User: The target is a glutamine amidotransferase domain-containing protein from Agromyces sp. Root81.

Target sequence: MRRVVIVQHEDNAGIGRFAAPLEELGVTVTTVGPGIGVDVPEALGDVEGLIVLGGSPGPNDDGTAPWLPRVRGLIQEALDRELPYLGICLGGQLLAVVAGGTVEPVRIRPEIGLSEIETTAAGASDPLVGELPKQTRSMQWHFEEVTLLPPGSVSLMSSGSCPNQAFRVGSKAWGVQFHPEADATTAKSWATGDDAQLTRIGMTAEAVTAPFGLADPELDETWIPLLKRWVAFL

Starting nanobody, numbered sequentially along the chain: QVQLQESGGGLVQPGGSLRLSCAASGSSVSDMFTGWYRQPPGKQREWVATIRPGGSTKYADSVKGRFAISRDNAKNTVYLQMNDLKPEDTAVYYCNAWLGLDESWGQGTQVTVSS

Predicted starting complex, target first:
Amino acid sequence: MRRVVIVQHEDNAGIGRFAAPLEELGVTVTTVGPGIGVDVPEALGDVEGLIVLGGSPGPNDDGTAPWLPRVRGLIQEALDRELPYLGICLGGQLLAVVAGGTVEPVRIRPEIGLSEIETTAAGASDPLVGELPKQTRSMQWHFEEVTLLPPGSVSLMSSGSCPNQAFRVGSKAWGVQFHPEADATTAKSWATGDDAQLTRIGMTAEAVTAPFGLADPELDETWIPLLKRWVAFL
Amino acid sequence: QVQLQESGGGLVQPGGSLRLSCAASGSSVSDMFTGWYRQPPGKQREWVATIRPGGSTKYADSVKGRFAISRDNAKNTVYLQMNDLKPEDTAVYYCNAWLGLDESWGQGTQVTVSS
């Protein structure tokens, strides 16, 4: 029995396209966090893995997001126990902060919508991301980035605007800046919720959501196998 | 659609200074993410500096403390002041302007740092 805790920070930022594959693989999922009205526990308990999803707070915004210290504690526990970890967007940034890295506002520009990322030379030999095509696409939705990787980590994937799109801490803890879980429903929900922010950077909800009308099969083909590879570590 | 034209490049000795200008026309750059990139001989284009809509600035590690980006909104112009230049700063420097759906590049200006 493979058991995974998922931390969901917000109601519209769930596990997305990964829900069905996790069920099909027989993974027992316990979801916690304010996104579903469940307190973040102090400890993981008897589980084999941890996934931490995205959300609008920054990784150190404890004043407005008071559950984050508990989330950082769970991440530290996962590292101490060498449990498989997957952090998506905020979850990747939280991994970086816990492990000694730094997160700052984007240096070049925000990335919003479906855009290209590539696997680095180091990423090509990584057991999670190394089987990805050299270039692929994923949903991006971020205004902050990891600017200093944790000690001993290297960039596994990058984009033109963000050098650290993926990284690993130790042997089993991955952080990604992009959203492999996000599908067309997610894109529409986020575009509706962030209309003013999109306008400020010259984007529209239509421009962000329209590519997903045709892209979901491609994204399923790319990102569902990545999840399955991560589950193999459990 | 904004059009960008760089100027101010040239030959300079190590330790010297240059100021690059990026004159914009067609649209205002005041609310855009604007910046400088460079392409060293035989290498890929790399990011140098950005000035964001609110005026805050960011720099690549290789140029921090030596380069300064600024913007003059009345002149619709972005500048890159380059001090303490080194041979590895030799490159074609490109200006870029981005606002979501709109992105423009200049044609580039050559900077050569050599004795």
């Amino acid at each position: 029995m493979r058991r995974v805790v998922i931390v969901q920070h917000e109601d519209n930022a769930g596990i997305g396209r990964f829900a069905a594959p996790l069920e099909e693989l027989g993974v027992t999922v316990t979801t916690v966090g304010p996104g579903i009205g469940v307190d973040v526990p102090e400890a993981l308990g008897d589980v084999e893995g941890l996934i931490v999803l995205g959300g609008s707070p920054g990784p150190n915004d404890d004043g407005t997001a008071p559950w984050l210290p508990r989330v950082r504690g769970l991440i530290q526990e996962a590292l101490d126990r060498e449990l498989p970890y997957l952090g998506i967007c905020l979850g990747g940034q939280l991994l970086a902060v816990v492990a000694g890295g730094t997160v700052e506002p984007v240096r070049i520009r925000p990335e919003i919508g479906l855009s290209e990322i590539e696997t680095t030379a180091a990423g090509a030999s990584d057991p999670l991301v190394g089987e990805l095509p050299k270039q692929t696409r994923s949903m991006q939705w971020h205004f902050e980035e990891v600017t200093l990787l944790p000690p001993g980590s290297v960039s596994l994937m990058s984009s033109g605007s963000c050098p650290n799109q993926a990284f690993r801490v130790g042997s089993k803890a991955w952080g990604v800046q992009f959203h492999p879980e996000a599908d067309a429903t997610t894109a529409k929900s986020w575009a509706t919720g962030d209309d003013a922010q999109l306008t400020r950077i010259g984007m529209t909800a239509e421009a962000v959501t329209a590519p997903f009308g045709l892209a979901d099969p491609e994204l399923d083909e790319t990102w569902i196998p990545l999840l399955k590879r991560w589950v193999a570590f459990l | 659609q904004v059009q960008l034209q760089e100027s101010g490049g040239g030959l300079v000795q190590p330790g010297g200074s240059l100021r690059l200008s990026c004159a914009a026309s067609g649209s205002s750059v005041s609310d855009m993410f604007t910046g400088w990139y460079r392409q060293p001989p035989g290498k890929q284009r790399e990011w140098v500096a950005t000035i964001r809509p609110g005026g805050s600035t960011k720099y690549a590690d290789s140029v921090k403390g030596r380069f300064a980006i600024s913007r003059d909104n009345a002149k619709n112009t972005v500048y890159l002041q380059m001090n303490d230049l080194k041979p590895e700063d030799t490159a074609v420097y490109y200006c870029n302007a981005w606002l979501g759906l709109d992105e423009s590049w200049g044609q580039g200006t050559q900077v050569t740092v050599s004795s």

All structures and binding effects here are computed predictions, not measurements.

If the binder takes Y to V at position 59 and G to N at position 100, is the pair worth keeping?

Advisor: No, predicted binding declines sharply. In the reference, currently the starting nanobody, Y59 in CDR2 only grazes the target's R107, while G100 in CDR3 forms a backbone hydrogen bond with the target's I201. The variant has no reliable pose. That bond may depend on glycine's flexibility, but either edit could be responsible.

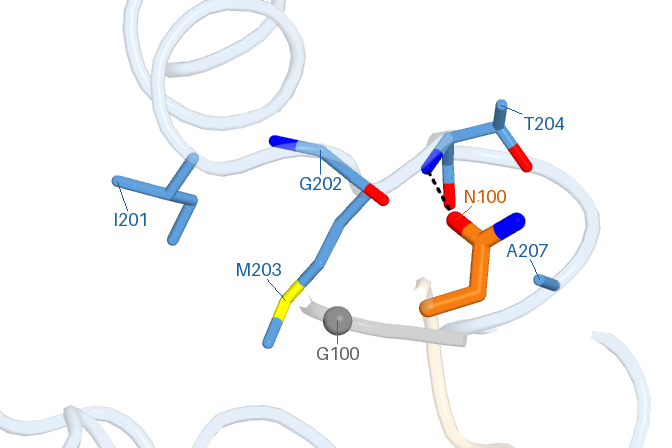
G to N at position 100 near the target's I201 and G202, with the old side chain gray, the new one orange and target residues blue. Throughout, dashed lines are the polar contacts of just the one model drawn; the text follows the consensus of the predictions, so the two can differ.

User: How do W to M at position 98 and L to Q at position 99 affect affinity?

Advisor: Predicted affinity falls steeply. In the reference's CDR3, W98 rests against the target's R109 and P110, and L99 against its I201 and G202. The variant finds no convincing placement, perhaps because it gives up both a broad ring and a nonpolar contact.

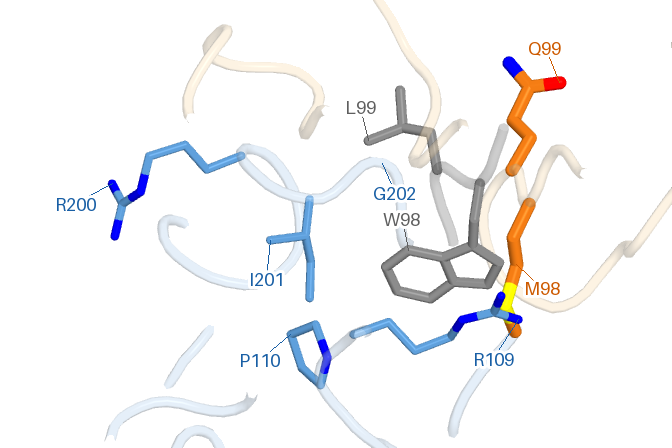
W to M at position 98 and L to Q at position 99, with the target's R109, P110, I201 and G202.

User: Do N to G at position 96 and L to D at position 101 improve, impair or maintain binding?

Advisor: They likely impair it severely. The binder's N96 hydrogen-bonds to the target's R109. Its L101 makes a backbone hydrogen bond with the target's G202 and lies against M203 and A207. The variant's pose is uncertain, but glycine cannot supply a side-chain bond, and aspartate would bring charge to a nonpolar patch.

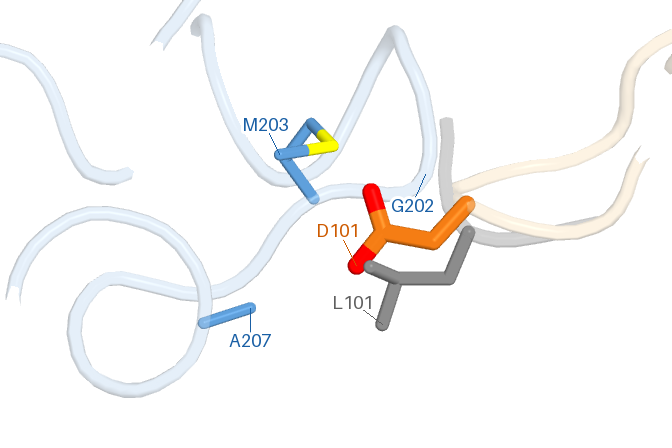
L to D at position 101, laid onto the reference pose beside the target's G202, M203 and A207.

User: Would R to M at position 52 and L to I at position 99 strengthen the grip?

Advisor: No, predicted binding stays roughly where it is. In CDR2, R52's hydrogen bond to the backbone of the target's V106 gives way to methionine packing on R107. I99 loses leucine's steady target contacts. The binder's Y37 and N96 also lose their hydrogen bonds to the target's R109, and its K58 loses a salt bridge with the target's E104. The even result could conceal opposing effects.

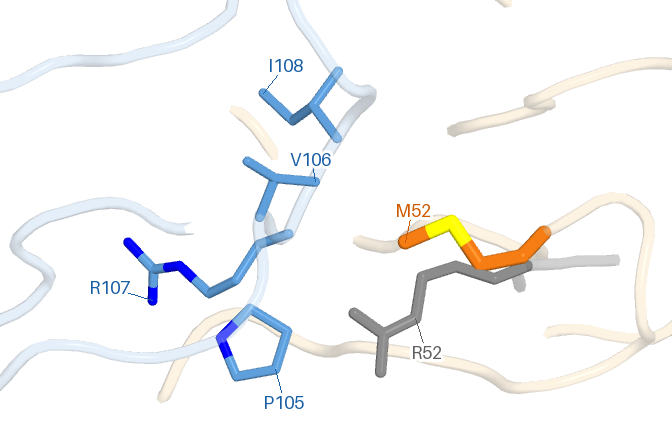
R to M at position 52, with the target's V106 and R107.

User: With K to Q at position 58 and L to W at position 101, is the binder a weaker or stronger partner?

Advisor: Weaker, the prediction suggests. Q58 stays against the target's R107 and trades the E104 salt bridge for hydrogen bonds to E104 and the P105 backbone. W101 reaches the target's M203, A207 and V208 but loses the backbone bond to G202. The binder's T50 gains packing on R107, while its W47 leaves I108 and its Y37 and N96 stop bonding to R109. The bulky tryptophan may displace CDR3.

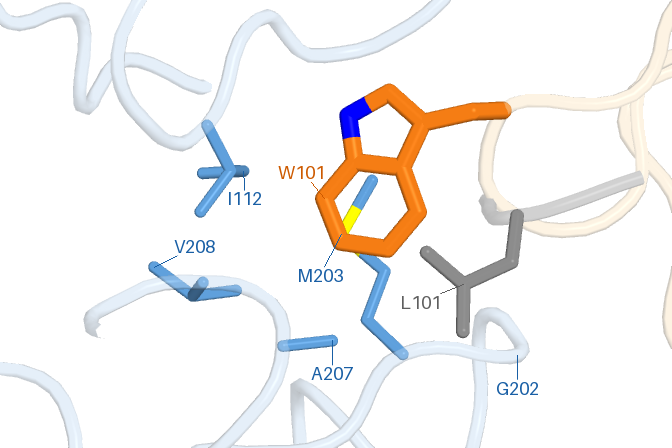
L to W at position 101, with the target's G202, M203, A207 and V208.

User: Are T to I at position 34 and W to F at position 98 worth adopting?

Advisor: No, computed binding declines. Position 34 in CDR1 has no steady target contact with either residue. F98 keeps the target's R109 but loses P110, suggesting the smaller ring cannot span both. The binder's Y37, N96 and K58 lose their polar links too.

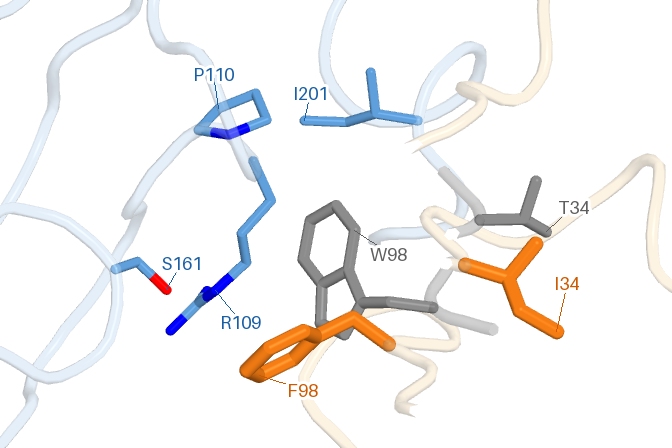
T to I at position 34 and W to F at position 98, with the target's R109 and P110.

User: Evaluate the effect on affinity of N to L at position 96 and W to L at position 98.

Advisor: Expected affinity decreases greatly, and no dependable pose emerges. Both original residues engage the target's R109. Leucine offers neither asparagine's hydrogen bonding nor tryptophan's flat face, so the pair plausibly leaves that arginine poorly held.

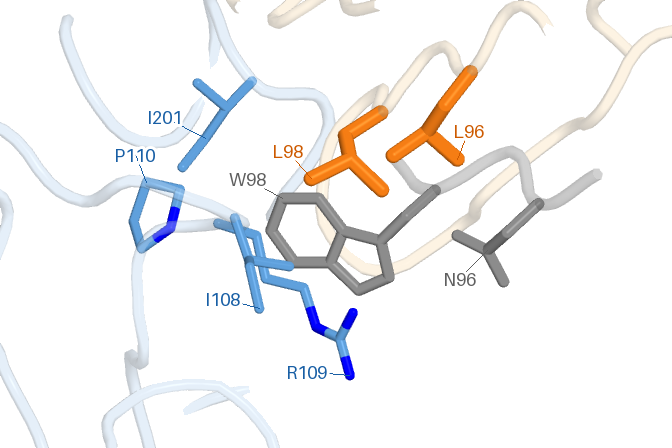
N to L at position 96 and W to L at position 98, with the target's R109 and P110.

User: Estimate what R to V at position 52 and L to V at position 99 do to binding.

Advisor: They likely impair it badly. Neither valine touches the target consistently, so R52's bond to V106 and L99's packing on I201 and G202 both vanish. The polar links from the binder's Y37, K58 and N96 go as well. Valine may be too short at either site.

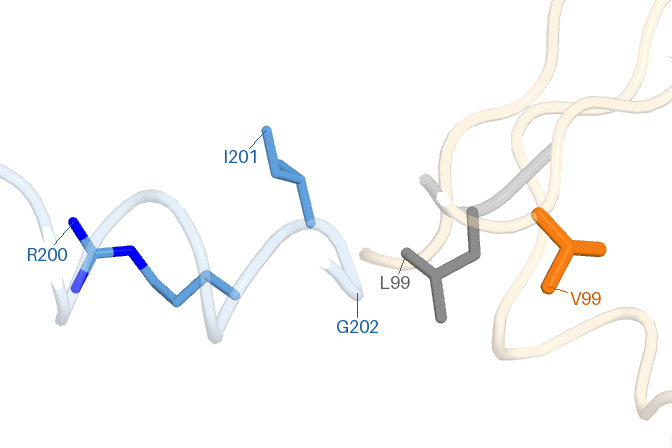
L to V at position 99, with the target's R200, I201 and G202.

User: Would L to V at position 99 and L to I at position 101 tighten the hold?

Advisor: No, the modelled hold is much weaker. V99 again lacks steady contact. I101 loses the backbone bond to the target's G202 and only brushes I112, M203, A207 and V208. The same three polar links disappear. Both replacements are nonpolar but branch nearer the backbone than leucine, so shape seems to matter here.

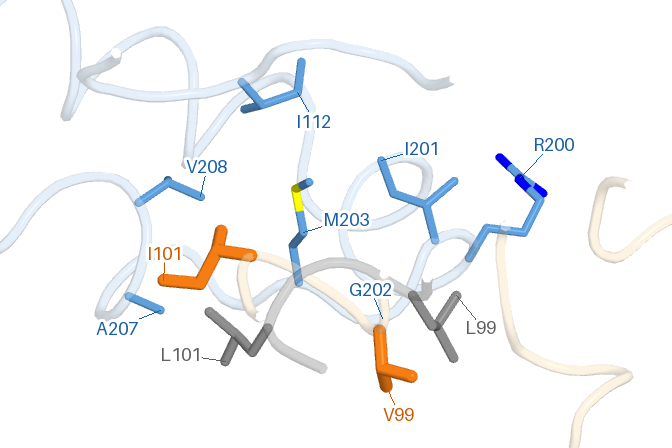
L to V at position 99 and L to I at position 101, with the target's I201, G202, M203 and A207.

User: Does R to M at position 52 alone make a weaker or stronger partner?

Advisor: Stronger, by prediction, and this design becomes the reference. M52 packs on the target's R107 in place of bonding to the V106 backbone. The binder's Y37 and K58 lose their polar links, but N96 keeps its bond to R109. Removing a positive charge beside R107 may help. The comparison also suggests that isoleucine at 99 cancels this gain in the earlier pair.

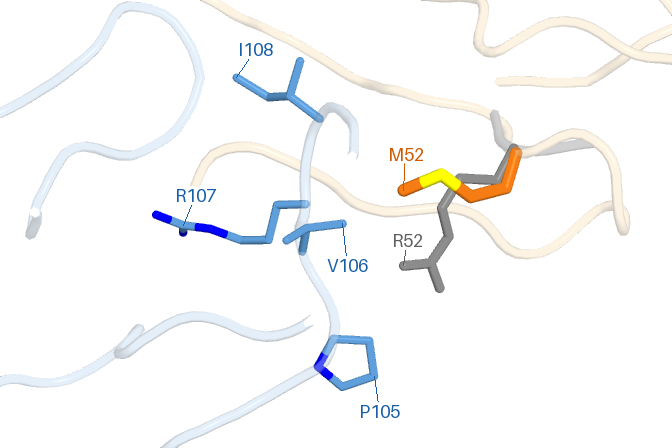
R to M at position 52, with the target's P105, V106, R107 and I108.

User: Would T to L at position 50 be worth keeping?

Advisor: No, predicted binding drops drastically, with no trustworthy pose. In the reference, T50 in CDR2 hydrogen-bonds to the backbone of the target's R107 and nestles against I108. Leucine is larger and has no hydroxyl, so it may not fit so close to the target's backbone.

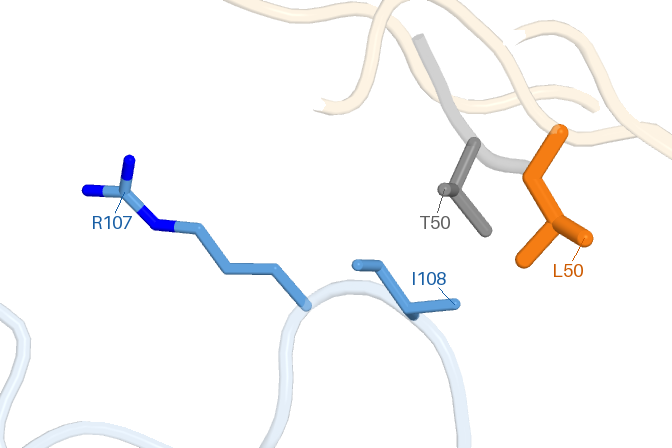
T to L at position 50, with the target's R107 and I108.

User: What do F to Y at position 33 and M to H at position 52 do to affinity?

Advisor: Predicted affinity increases, and both edits enter the reference. In CDR1, Y33 keeps phenylalanine's packing on the target's R109 and P110, though not on I201. H52 replaces methionine's contact on R107 with hydrogen bonds to the V106 and R107 backbone, plus packing on V106. The binder's T50 loses its bond to R107. Histidine's compact polar ring seems suited to this exposed backbone, but the two edits' shares are unknown.

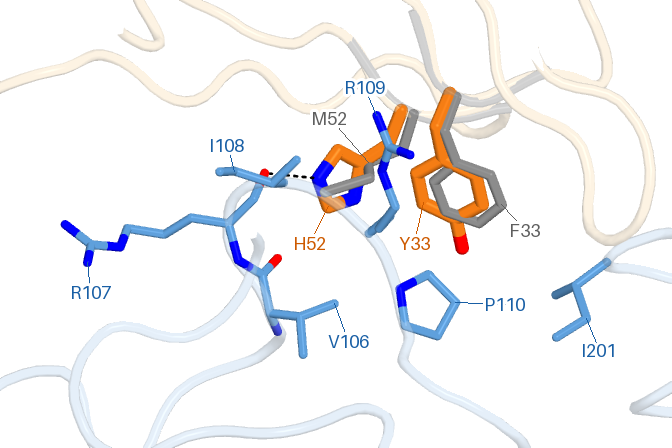
F to Y at position 33 and M to H at position 52, with the target's V106, R107, R109 and P110.

User: Does Y to L at position 33 improve, impair or maintain binding?

Advisor: It likely impairs it heavily, leaving the placement unresolved. Phenylalanine and tyrosine both lie against the target's R109 and P110, so this single edit suggests a need for a flat aromatic ring, which suits arginine and proline surfaces.

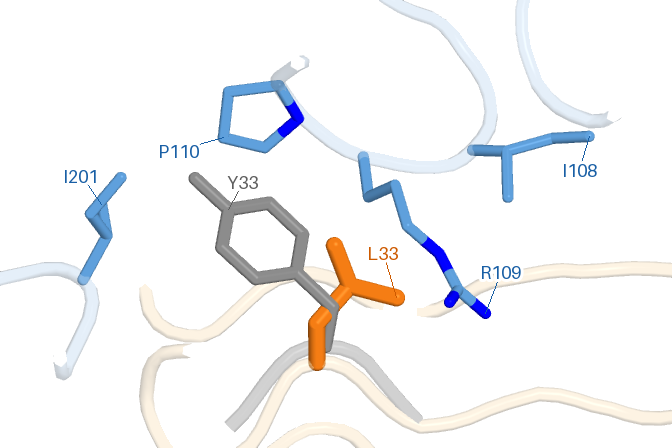
Y to L at position 33, laid onto the reference pose beside the target's R109 and P110.

User: Would W to F at position 98 and L to S at position 99 strengthen the grip?

Advisor: No, they weaken the predicted grip. F98 again misses the target's P110, and the small, polar S99 loses I201 and G202. The binder's Y33 picks up I201, but its H52 stops bonding to V106, its G100 to I201, and its E103 loses a salt bridge with R109. The disturbance appears to spread beyond the edited sites.

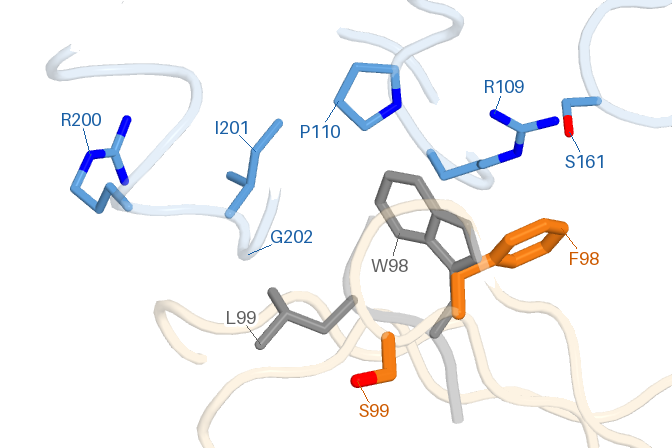
W to F at position 98 and L to S at position 99, with the target's R109, P110, I201 and G202.

User: Is the variant with T to I at position 50 and L to Y at position 99 weaker or stronger?

Advisor: Much weaker, it appears from the prediction. I50 still meets the target's I108, while Y99 keeps G202 but loses I201. The binder's H52 loses its bond to V106, its W98 loses P110, and its E103 loses the R109 salt bridge. Either larger side chain could be nudging the binder out of place.

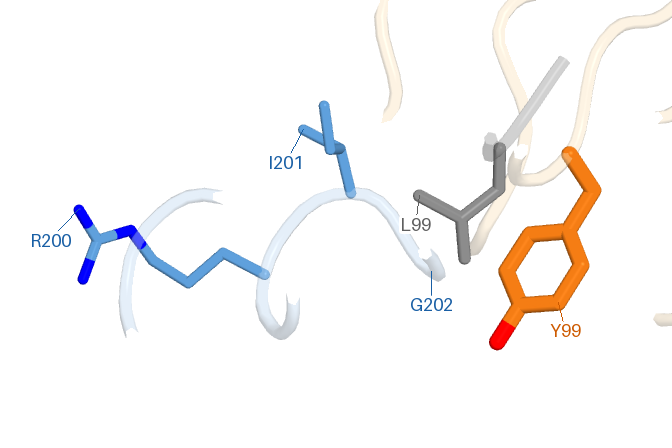
L to Y at position 99, with the target's R200, I201 and G202.

User: Would H to R at position 52 and L to I at position 101 be worth adopting?

Advisor: No, computed binding declines steeply. R52 bonds to the target's V106 backbone but lacks histidine's R107 bond and V106 packing. I101 keeps the G202 backbone bond but no longer packs on M203 and A207. The binder's T50 bond to R107 and K58 salt bridge with E104 return, yet apparently cannot make up for the losses.

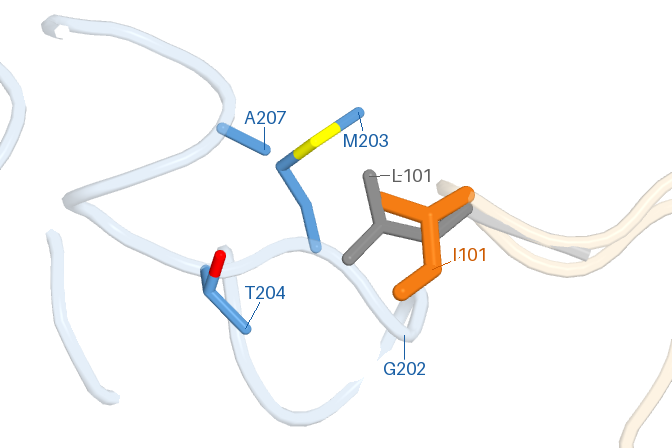
L to I at position 101, with the target's G202, M203 and A207.

User: Evaluate T to V at position 34 and K to Y at position 58 for their effect on affinity.

Advisor: Predicted affinity increases, and both edits are carried forward. V34, like threonine, has no steady target contact, and Y58 lies against the target's R107 as lysine does. The contacts therefore don't explain the gain. An uncharged ring may suit that arginine better, or valine may stabilize the binder itself.

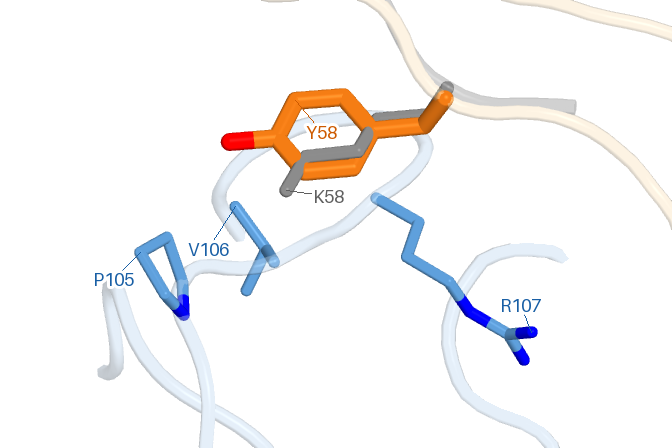
K to Y at position 58, with the target's P105, V106 and R107.

User: Which design is best overall, and what does this target want?

Advisor: That last design, with Y33, V34, H52 and Y58, is predicted to bind far better than the start, with a confidently modelled interface.

Its sequence: QVQLQESGGGLVQPGGSLRLSCAASGSSVSDMYVGWYRQPPGKQREWVATIHPGGSTYYADSVKGRFAISRDNAKNTVYLQMNDLKPEDTAVYYCNAWLGLDESWGQGTQVTVSS

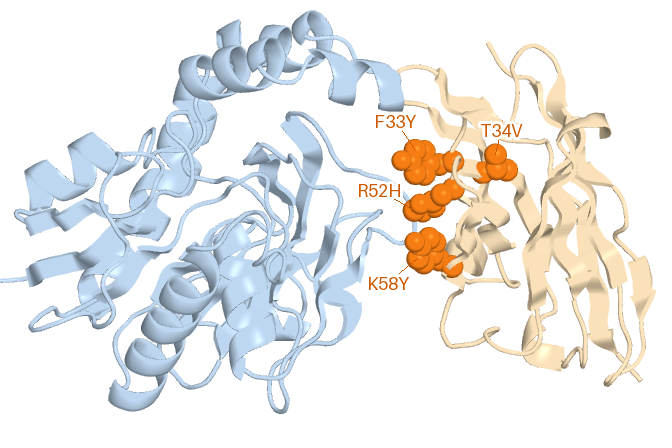
The whole final complex, with the target pale blue, the binder pale orange and side chains that differ from the start as orange spheres.

The predictions favor a binder that holds two stretches of the target. Along the target's V106 to P110, they favor an aromatic ring at binder position 33 and tryptophan at 98 over R109 and P110, with N96 and E103 as polar partners for R109. The binder's W47 and small T50 sit against I108, H52 bonds to the target's backbone, and Y58 lies on R107. Along the target's I201 to A207, they favor the binder's L99, G100 and L101, which combine nonpolar packing with two backbone hydrogen bonds.

The clearest things to avoid are leucine at 33 or 50. Replacing W98, L99 or L101, even conservatively, also looks unfavorable, though that evidence comes from paired edits. The binder's starting Y37 hydrogen bond and K58 salt bridge appear dispensable, so the predictions favor a close fit on both stretches over preserving every polar link.